Scientist: The target is a haloacid dehalogenase from Thermoprotei: MIEIKSLYEELRRYEQTKDEVVQLSIKVARLSKAVVYSAIRRDFAAAEKALKEMDDAVAKLKRLINEWPMFYNSATTGLQEYVEATALFYYLKEGRIPSKEELGVDVYVYLMGVAEIAGELGRAATEELLKKNVETAKRFKDTVEKLYLDLLAMEPRDYELRKKVDYVGSQANWLAEKLFYATTCKQGES

The starting minibinder is: SVRERVERLFREYGNDPRHEKFRIIANILGRRLARYPEGLTEAQERRFRQLLRFIDNLIAAAQ

The two are predicted to dock like this:
């Protein structure tokens, strides 16, 4: 027969810890969306506040999955969103994308998360074009193109990462076309 | 055809030291095409065409 008393307490700790990892991952994902929303609108004060709360949640999440490595996969989605939001924040505020080492994540999480900024930059470029800010829209396009080139040069074999690289490529091509028409059609508007 | 366009790009840019971006893309296209000696499916052709559009856009921007 199995040892019920000690196993019961271990099972409760196992289940409680897994629930905490999942809830922190959900919290990180929610905060990442707040960071993205605010950063796109250049409300860096609100974005930074959400970023600090997200950093705190990520620090707790990392400590838990370091102690309990079997729960790493429960944290992956939240960590990818953390990478996306943080990369987008620093890109928009400072013109740089943080390194994998700065974010403290594995290479897969990093590449998946950074690749996601292509969609947000595509939408941001469209908004800049509506405001007639062509030079800013071109900068976003150039960044998406550079990201696509860098991801292609890595020649990833992982299926999900390859799908993400294809997504970045579709955004790059779509933006190049949008900017071409925006700059060409301007000739006829005066 | 897709195969002919890829082969042409690889010949033109595959060893071009002056255009690093074009060289990188041409080599990727060439290596990927070599994986499919018997032909490409519709989905494979679509992915090649995306990358061909990308390099075409980069070449046009460099003019």
């Amino acid at each position: 027969m199995i040892e019920i008393k000690s196993l019961y307490e271990e099972l409760r700790r196992y289940e409680q810890t897994k629930d905490e990892v999942v809830q922190l991952s959900i919290k990180v994902a929610r905060l990442s969306k707040a960071v993205v929303y605010s950063a796109i609108r250049r409300d860096f004060a609100a974005a930074e506040k959400a970023l600090k709360e997200m950093d705190d949640a990520v620090a707790k999440l990392k400590r838990l999955i370091n102690e309990w490595p079997m729960f790493y996969n429960s944290a992956t989605t939240g960590l990818q969103e953390y990478v996306e939001a943080t990369a987008l924040f620093y890109y928009l505020k400072e013109g740089r994308i943080p390194s994998k080492e700065e974010l403290g994540v594995d290479v897969y999480v990093y590449l998946m998360g950074v690749a996601e900024i292509a969609g947000e930059l595509g939408r941001a470029a469209t908004e800049e074009l509506l405001k007639k800010n062509v030079e800013t829209a071109k900068r976003f396009k150039d960044t998406v193109e550079k990201l696509y080139l860098d991801l292609l040069a890595m020649e990833p074999r992982d299926y999900e990462l390859r799908k993400k690289v294809d997504y970045v490529g579709s955004q790059a091509n779509w933006l190049a076309e949008k900017l071409f028409y925006a700059t060409t059609c301007k000739q006829g508007e005066s | 055809s897709v195969r002919e366009r890829v082969e042409r790009l690889f010949r033109e840019y595959g060893n071009d030291p002056r255009h690093e971006k074009f060289r990188i893309i041409a080599n990727i296209l060439g290596r990927r095409l070599a994986r499919y000696p018997e032909g490409l499916t519709e989905a494979q052709e679509r992915r090649f065409r995306q990358l061909l559009r990308f390099i075409d856009n980069l070449i046009a921007a460099a003019q």

Colleague: All structures and binding outcomes here are computed predictions, not assay results.

Scientist: How does the binder mutation I24L affect the thermodynamic favourability of binding?

Colleague: Predicted favourability drops sharply. I24, in the binder's second helix, rests against target L149, whereas the leucine variant cannot be placed reliably. Leucine is just as hydrophobic but branches differently, so shape may matter here.

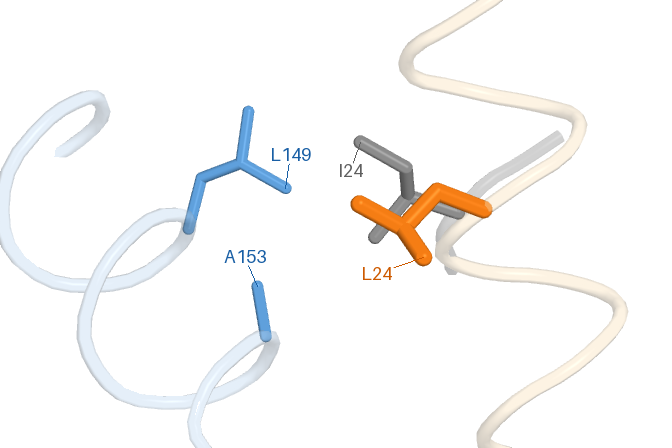
I24L overlaid on the template's pose, with the old side chain gray, the new one orange, and target L149 and A153 blue. Dashes in these pictures mark polar contacts in a single prediction; the discussion ignores those that don't recur across predictions.

Scientist: After I25L, does the binder hold the target more or less avidly?

Colleague: Less avidly, the prediction says. Either side chain touches target L149, but binder I24 loses that contact, while binder Q50 gains one with target S170. The altered branching may shift the neighbouring packing.

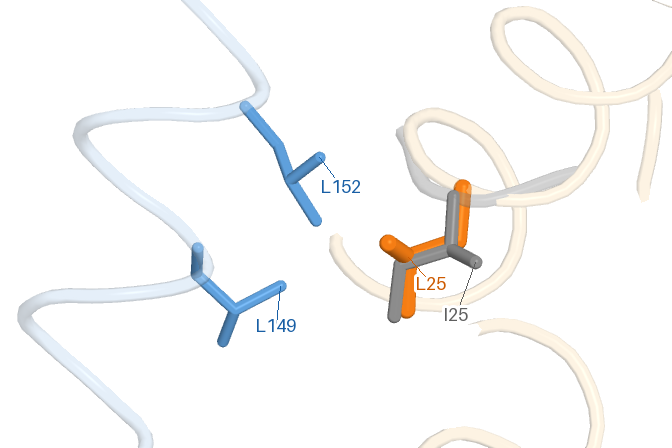
I25L beside target L149 and L152.

Scientist: Would F22L count as an affinity-maturing mutation?

Colleague: No, it severely erodes predicted affinity. F22, in helix 2, has no lasting target contact, and the variant has no dependable bound arrangement. The ring might support the fold of this particular sequence, but the contacts give no explanation.

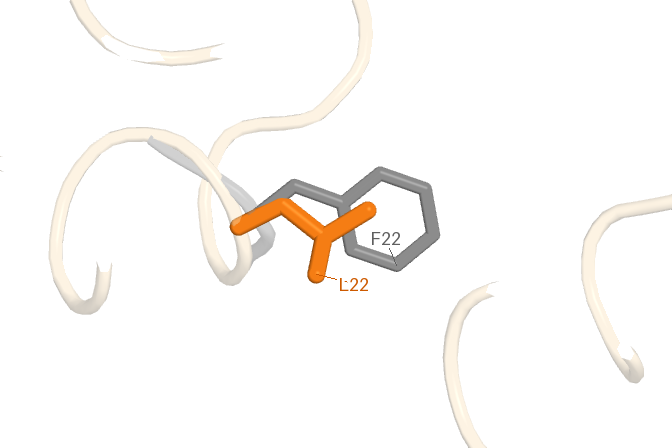
F22L overlaid on the template's pose, with no target residue near enough to draw.

Scientist: Is the E12R variant expected to keep, gain or lose binding?

Colleague: It is expected to gain binding, and it becomes the template, the design that further mutations build on. Neither residue at this helix 1 position steadily touches the target. Binder Q50 gains target S170 and binder I24 loses target L149, but I25L does the same with the opposite outcome. The charge reversal may act indirectly.

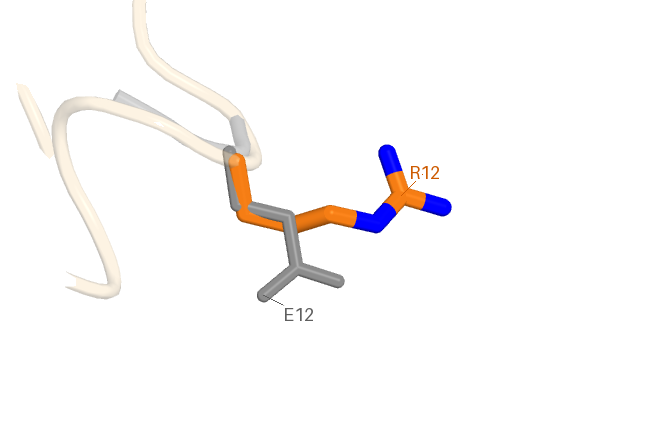
E12R, with no target residue within drawing distance.

Scientist: With R12 in place, what does I25L do to the favourability of binding?

Colleague: Computed favourability goes down again. Leucine meets target L149 as isoleucine does, and nothing else changes among the contacts, so they leave the loss unexplained.

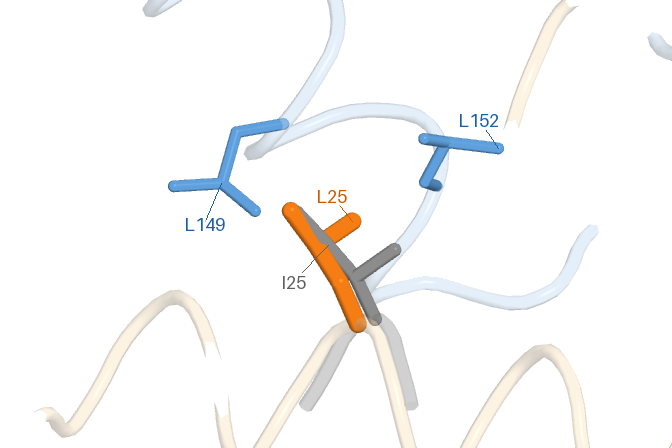
I25L with target L149 and L152.

Scientist: Is binding more or less avid after L51A?

Colleague: Far less avid, as modelled. L51, in the binder's third helix, lies against target Y148 and L152, while alanine only grazes Y148. Binder I28 picks up target A153, but in this template that apparently cannot replace the lost hydrophobic packing.

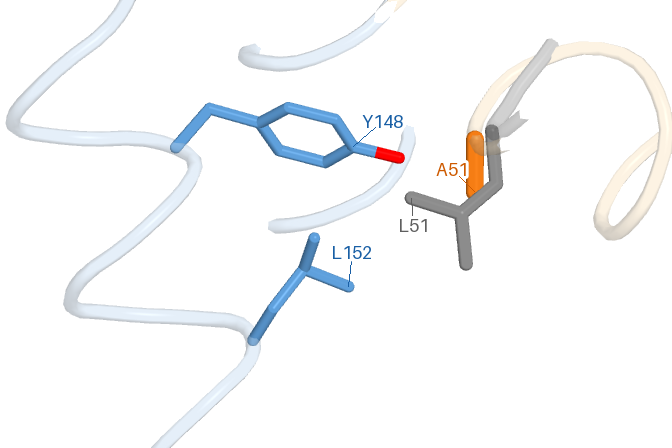
L51A beside target Y148 and L152.

Scientist: Does I55A mature affinity?

Colleague: No, predicted affinity stays about flat, and the template keeps I55. Neither side chain at this helix 3 position engages the target. Elsewhere, binder R35 forms a salt bridge with target E155, binder F54 reaches target L149, and binder N57 hydrogen-bonds to target E177, while binder Q50 leaves target S170. Those shifts bring no evident net benefit.

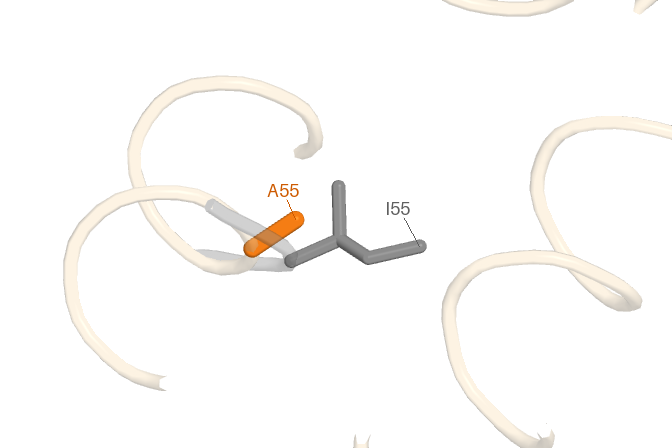
I55A, with no target residue close enough to show.

Scientist: Should a variant combining I28V, R47E, Q50M and F54L keep, gain or lose binding?

Colleague: It is predicted to lose a great deal, and no trustworthy placement emerges. In the template, binder I28 touches target L152, and binder R47 brushes target D166. Binder Q50 lies over target G169 and S170 and hydrogen-bonds with D166 and N173, while binder F54 sits against target E145, Y148 and A172. Shrinking two hydrophobic side chains, removing an amide and putting an acid near an aspartate could each hurt, but the blame cannot be assigned.

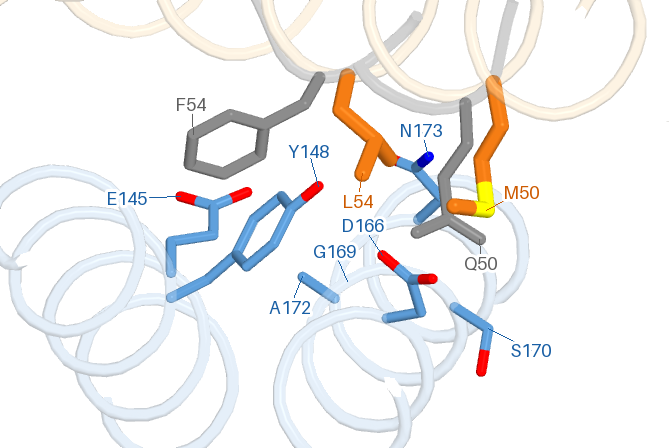
Q50M and F54L overlaid on the template's pose, with target residues including Y148, D166, A172 and N173.

Scientist: How do I25L, Q50I, L51A and I55A together affect favourability?

Colleague: It goes up in the prediction, and all four join the template. Binder L25 keeps target L149. Binder I50 trades glutamine's hydrogen bond to the target D166 backbone for packing against that residue, loses S170, and retains G169 and its own backbone hydrogen bond to N173. Binder A51 makes a backbone hydrogen bond to target Y148, and binder A55 stays out of contact. Binder I28 also gains target A153, and binder N57 bonds to target E177.

Separately, I25L and L51A hurt and I55A is neutral, so the mutations appear to depend on their context. Perhaps a hydrophobic residue at 50 and a small one at 51 seat helix 3 better together, but no variant isolates Q50I.

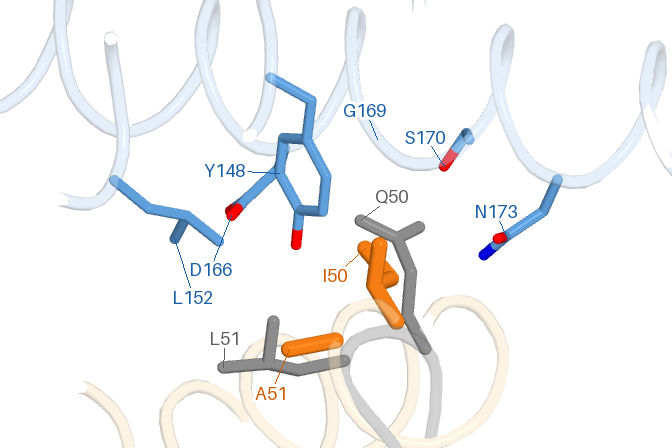
Q50I and L51A with target Y148, L152, D166, G169, S170 and N173.

Scientist: Does F54Y make binding more or less avid?

Colleague: Much less avid, by prediction. Tyrosine preserves the contacts with target E145 and Y148 and the backbone hydrogen bond to N173, but loses those phenylalanine makes with L149 and A172. The added hydroxyl may be too bulky or too polar for that hydrophobic patch.

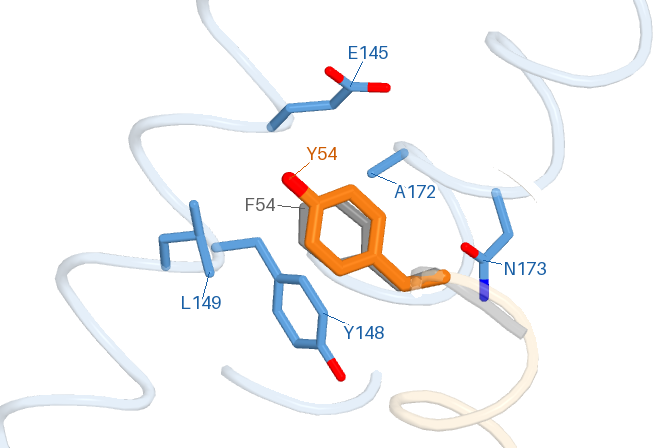
F54Y among target E145, Y148, L149, A172 and N173.

Scientist: Would L25Y be considered affinity-maturing?

Colleague: No, computed affinity falls steeply. Leucine touches target L149, whereas tyrosine spreads across Y148, L149 and L152. Wider contact need not mean a better fit, since the ring may crowd the interface or bury its hydroxyl unfavourably.

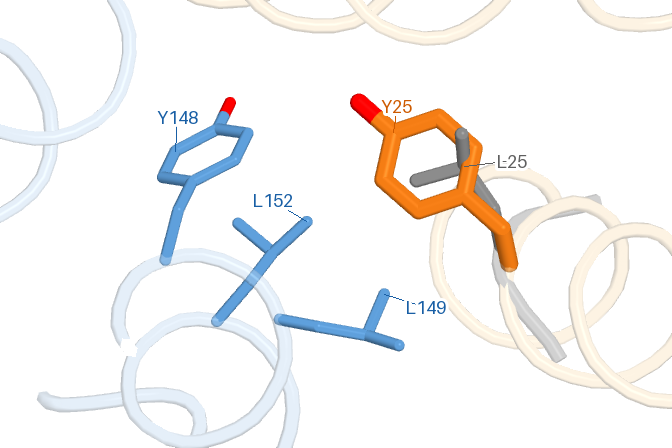
L25Y beside target Y148, L149 and L152.

Scientist: What is expected of R35K: binding kept, gained or lost?

Colleague: It is expected to be kept, and the template is unchanged. Binder R35, in helix 2, sits near the similarly positive target R157, while lysine finds no steady partner. Any repulsion relieved seems to matter little.

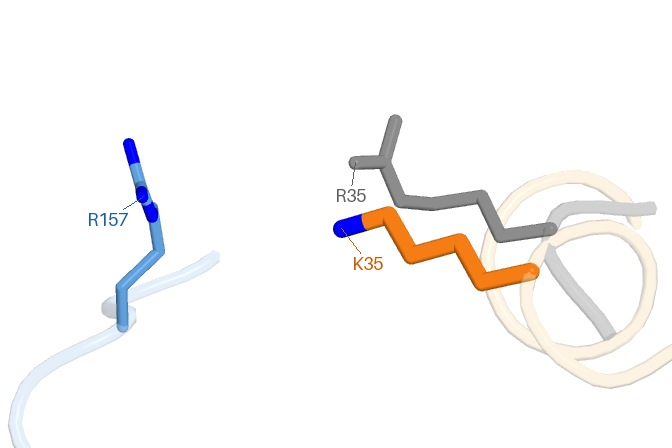
R35K near target R157.

Scientist: How does favourability respond to F22L in the present template?

Colleague: Predicted favourability rises, and L22 is carried forward. Neither residue holds a target contact, though binder N57 gains a hydrogen bond to target N173, which suggests an indirect adjustment. The same mutation is very damaging in the starting sequence, so its effect depends on the rest of the binder.

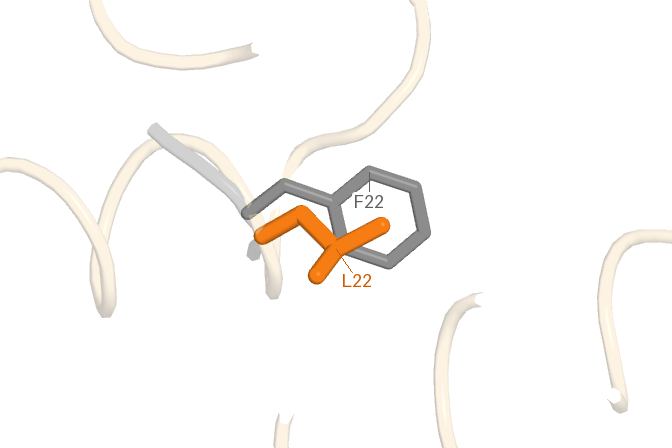
F22L, with no target residue near enough to appear.

Scientist: After I28M, is the target bound more or less avidly?

Colleague: Apparently neither; modelled binding is about the same, so I28 stays. Both side chains cover target L152 and A153, which seem to accept either hydrophobic shape. Binder R32 takes over from binder R31 in a salt bridge with target E155.

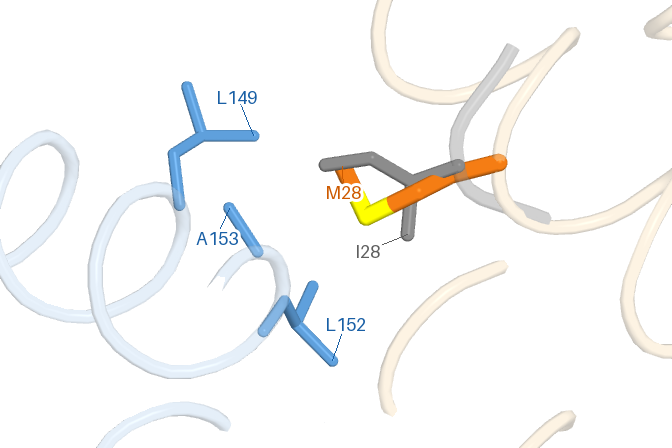
I28M with target L149, L152 and A153.

Scientist: Is R31F an affinity-maturing mutation?

Colleague: No, it greatly erodes predicted affinity. Binder R31, in helix 2, pairs with target E155. Phenylalanine has no stable target contact, and the binder sits differently. An aromatic group at this polar site may favour another arrangement, so the missing salt bridge need not be the cause.

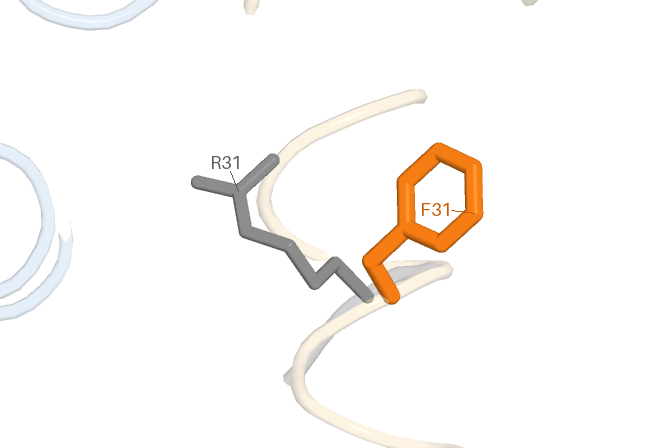
R31F with the old binder overlaid on the new pose and no target residue close enough to draw.

Scientist: Is the R35Q variant likely to keep, gain or lose binding?

Colleague: It is predicted to keep it, and R35 remains. In this template the arginine forms a salt bridge with target E155, which glutamine scarcely reaches. As with lysine, the position looks tolerant.

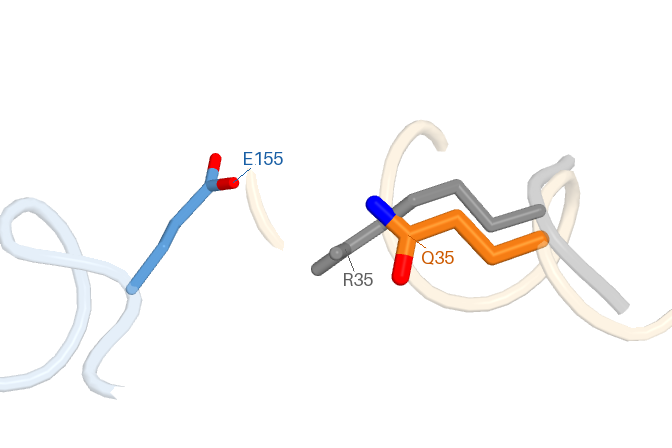
R35Q near target E155.

Scientist: What happens to the favourability of binding with R31N?

Colleague: It is essentially unaffected in the prediction, and the template stands. Asparagine gives up the salt bridge to target E155 without a replacement. That bridge thus seems dispensable, and the R31F penalty more likely comes from introducing phenylalanine.

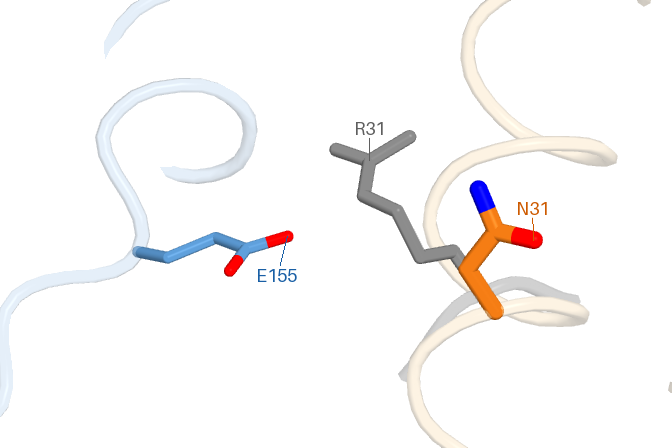
R31N near target E155.

Scientist: Which design ranks best overall?

Colleague: The one carrying E12R, F22L, I25L, Q50I, L51A and I55A. It has a confidently modelled interface and is predicted to bind far better than the start: SVRERVERLFRRYGNDPRHEKLRILANILGRRLARYPEGLTEAQERRFRIALRFADNLIAAAQ

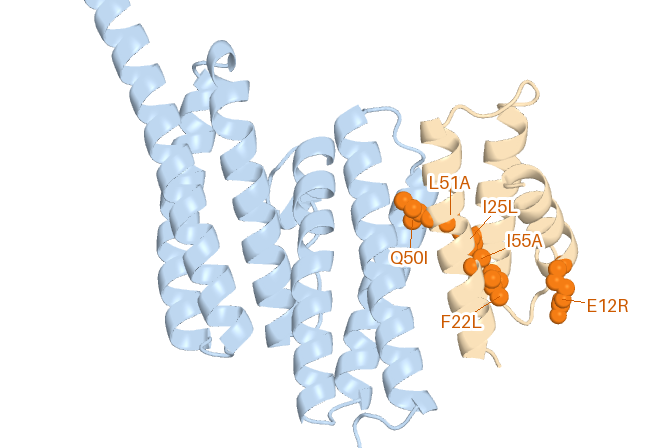
The whole final complex, with the target pale blue, the binder pale orange, and side chains that differ from the start as orange spheres.

Scientist: What does this target want from a binder?

Colleague: The predictions favour hydrophobic packing from two helices. On binder helix 2, I24 and L25 cover target L149, and isoleucine or methionine at 28 covers target L152 and A153. On helix 3, binder F54 fits against target E145, Y148 and A172, and binder I50 lies over target D166 and G169. Binder L25, I50, A51 and A55 are favoured as a set, and L22 only in a template carrying them. Binder R12 helps without steady target contact.

Polar partners surround that core: binder K21 pairs with target E145, binder R47 with target D166, and binder R53 and N57 with target N173 and E177, though none is tested alone. The bridges from binder R31 and R35 to target E155 can each be spared singly.

The predictions disfavour leucine at binder position 24, tyrosine at 25 or 54, phenylalanine at 31, the combination of I28V, R47E, Q50M and F54L, and either I25L or L51A on its own.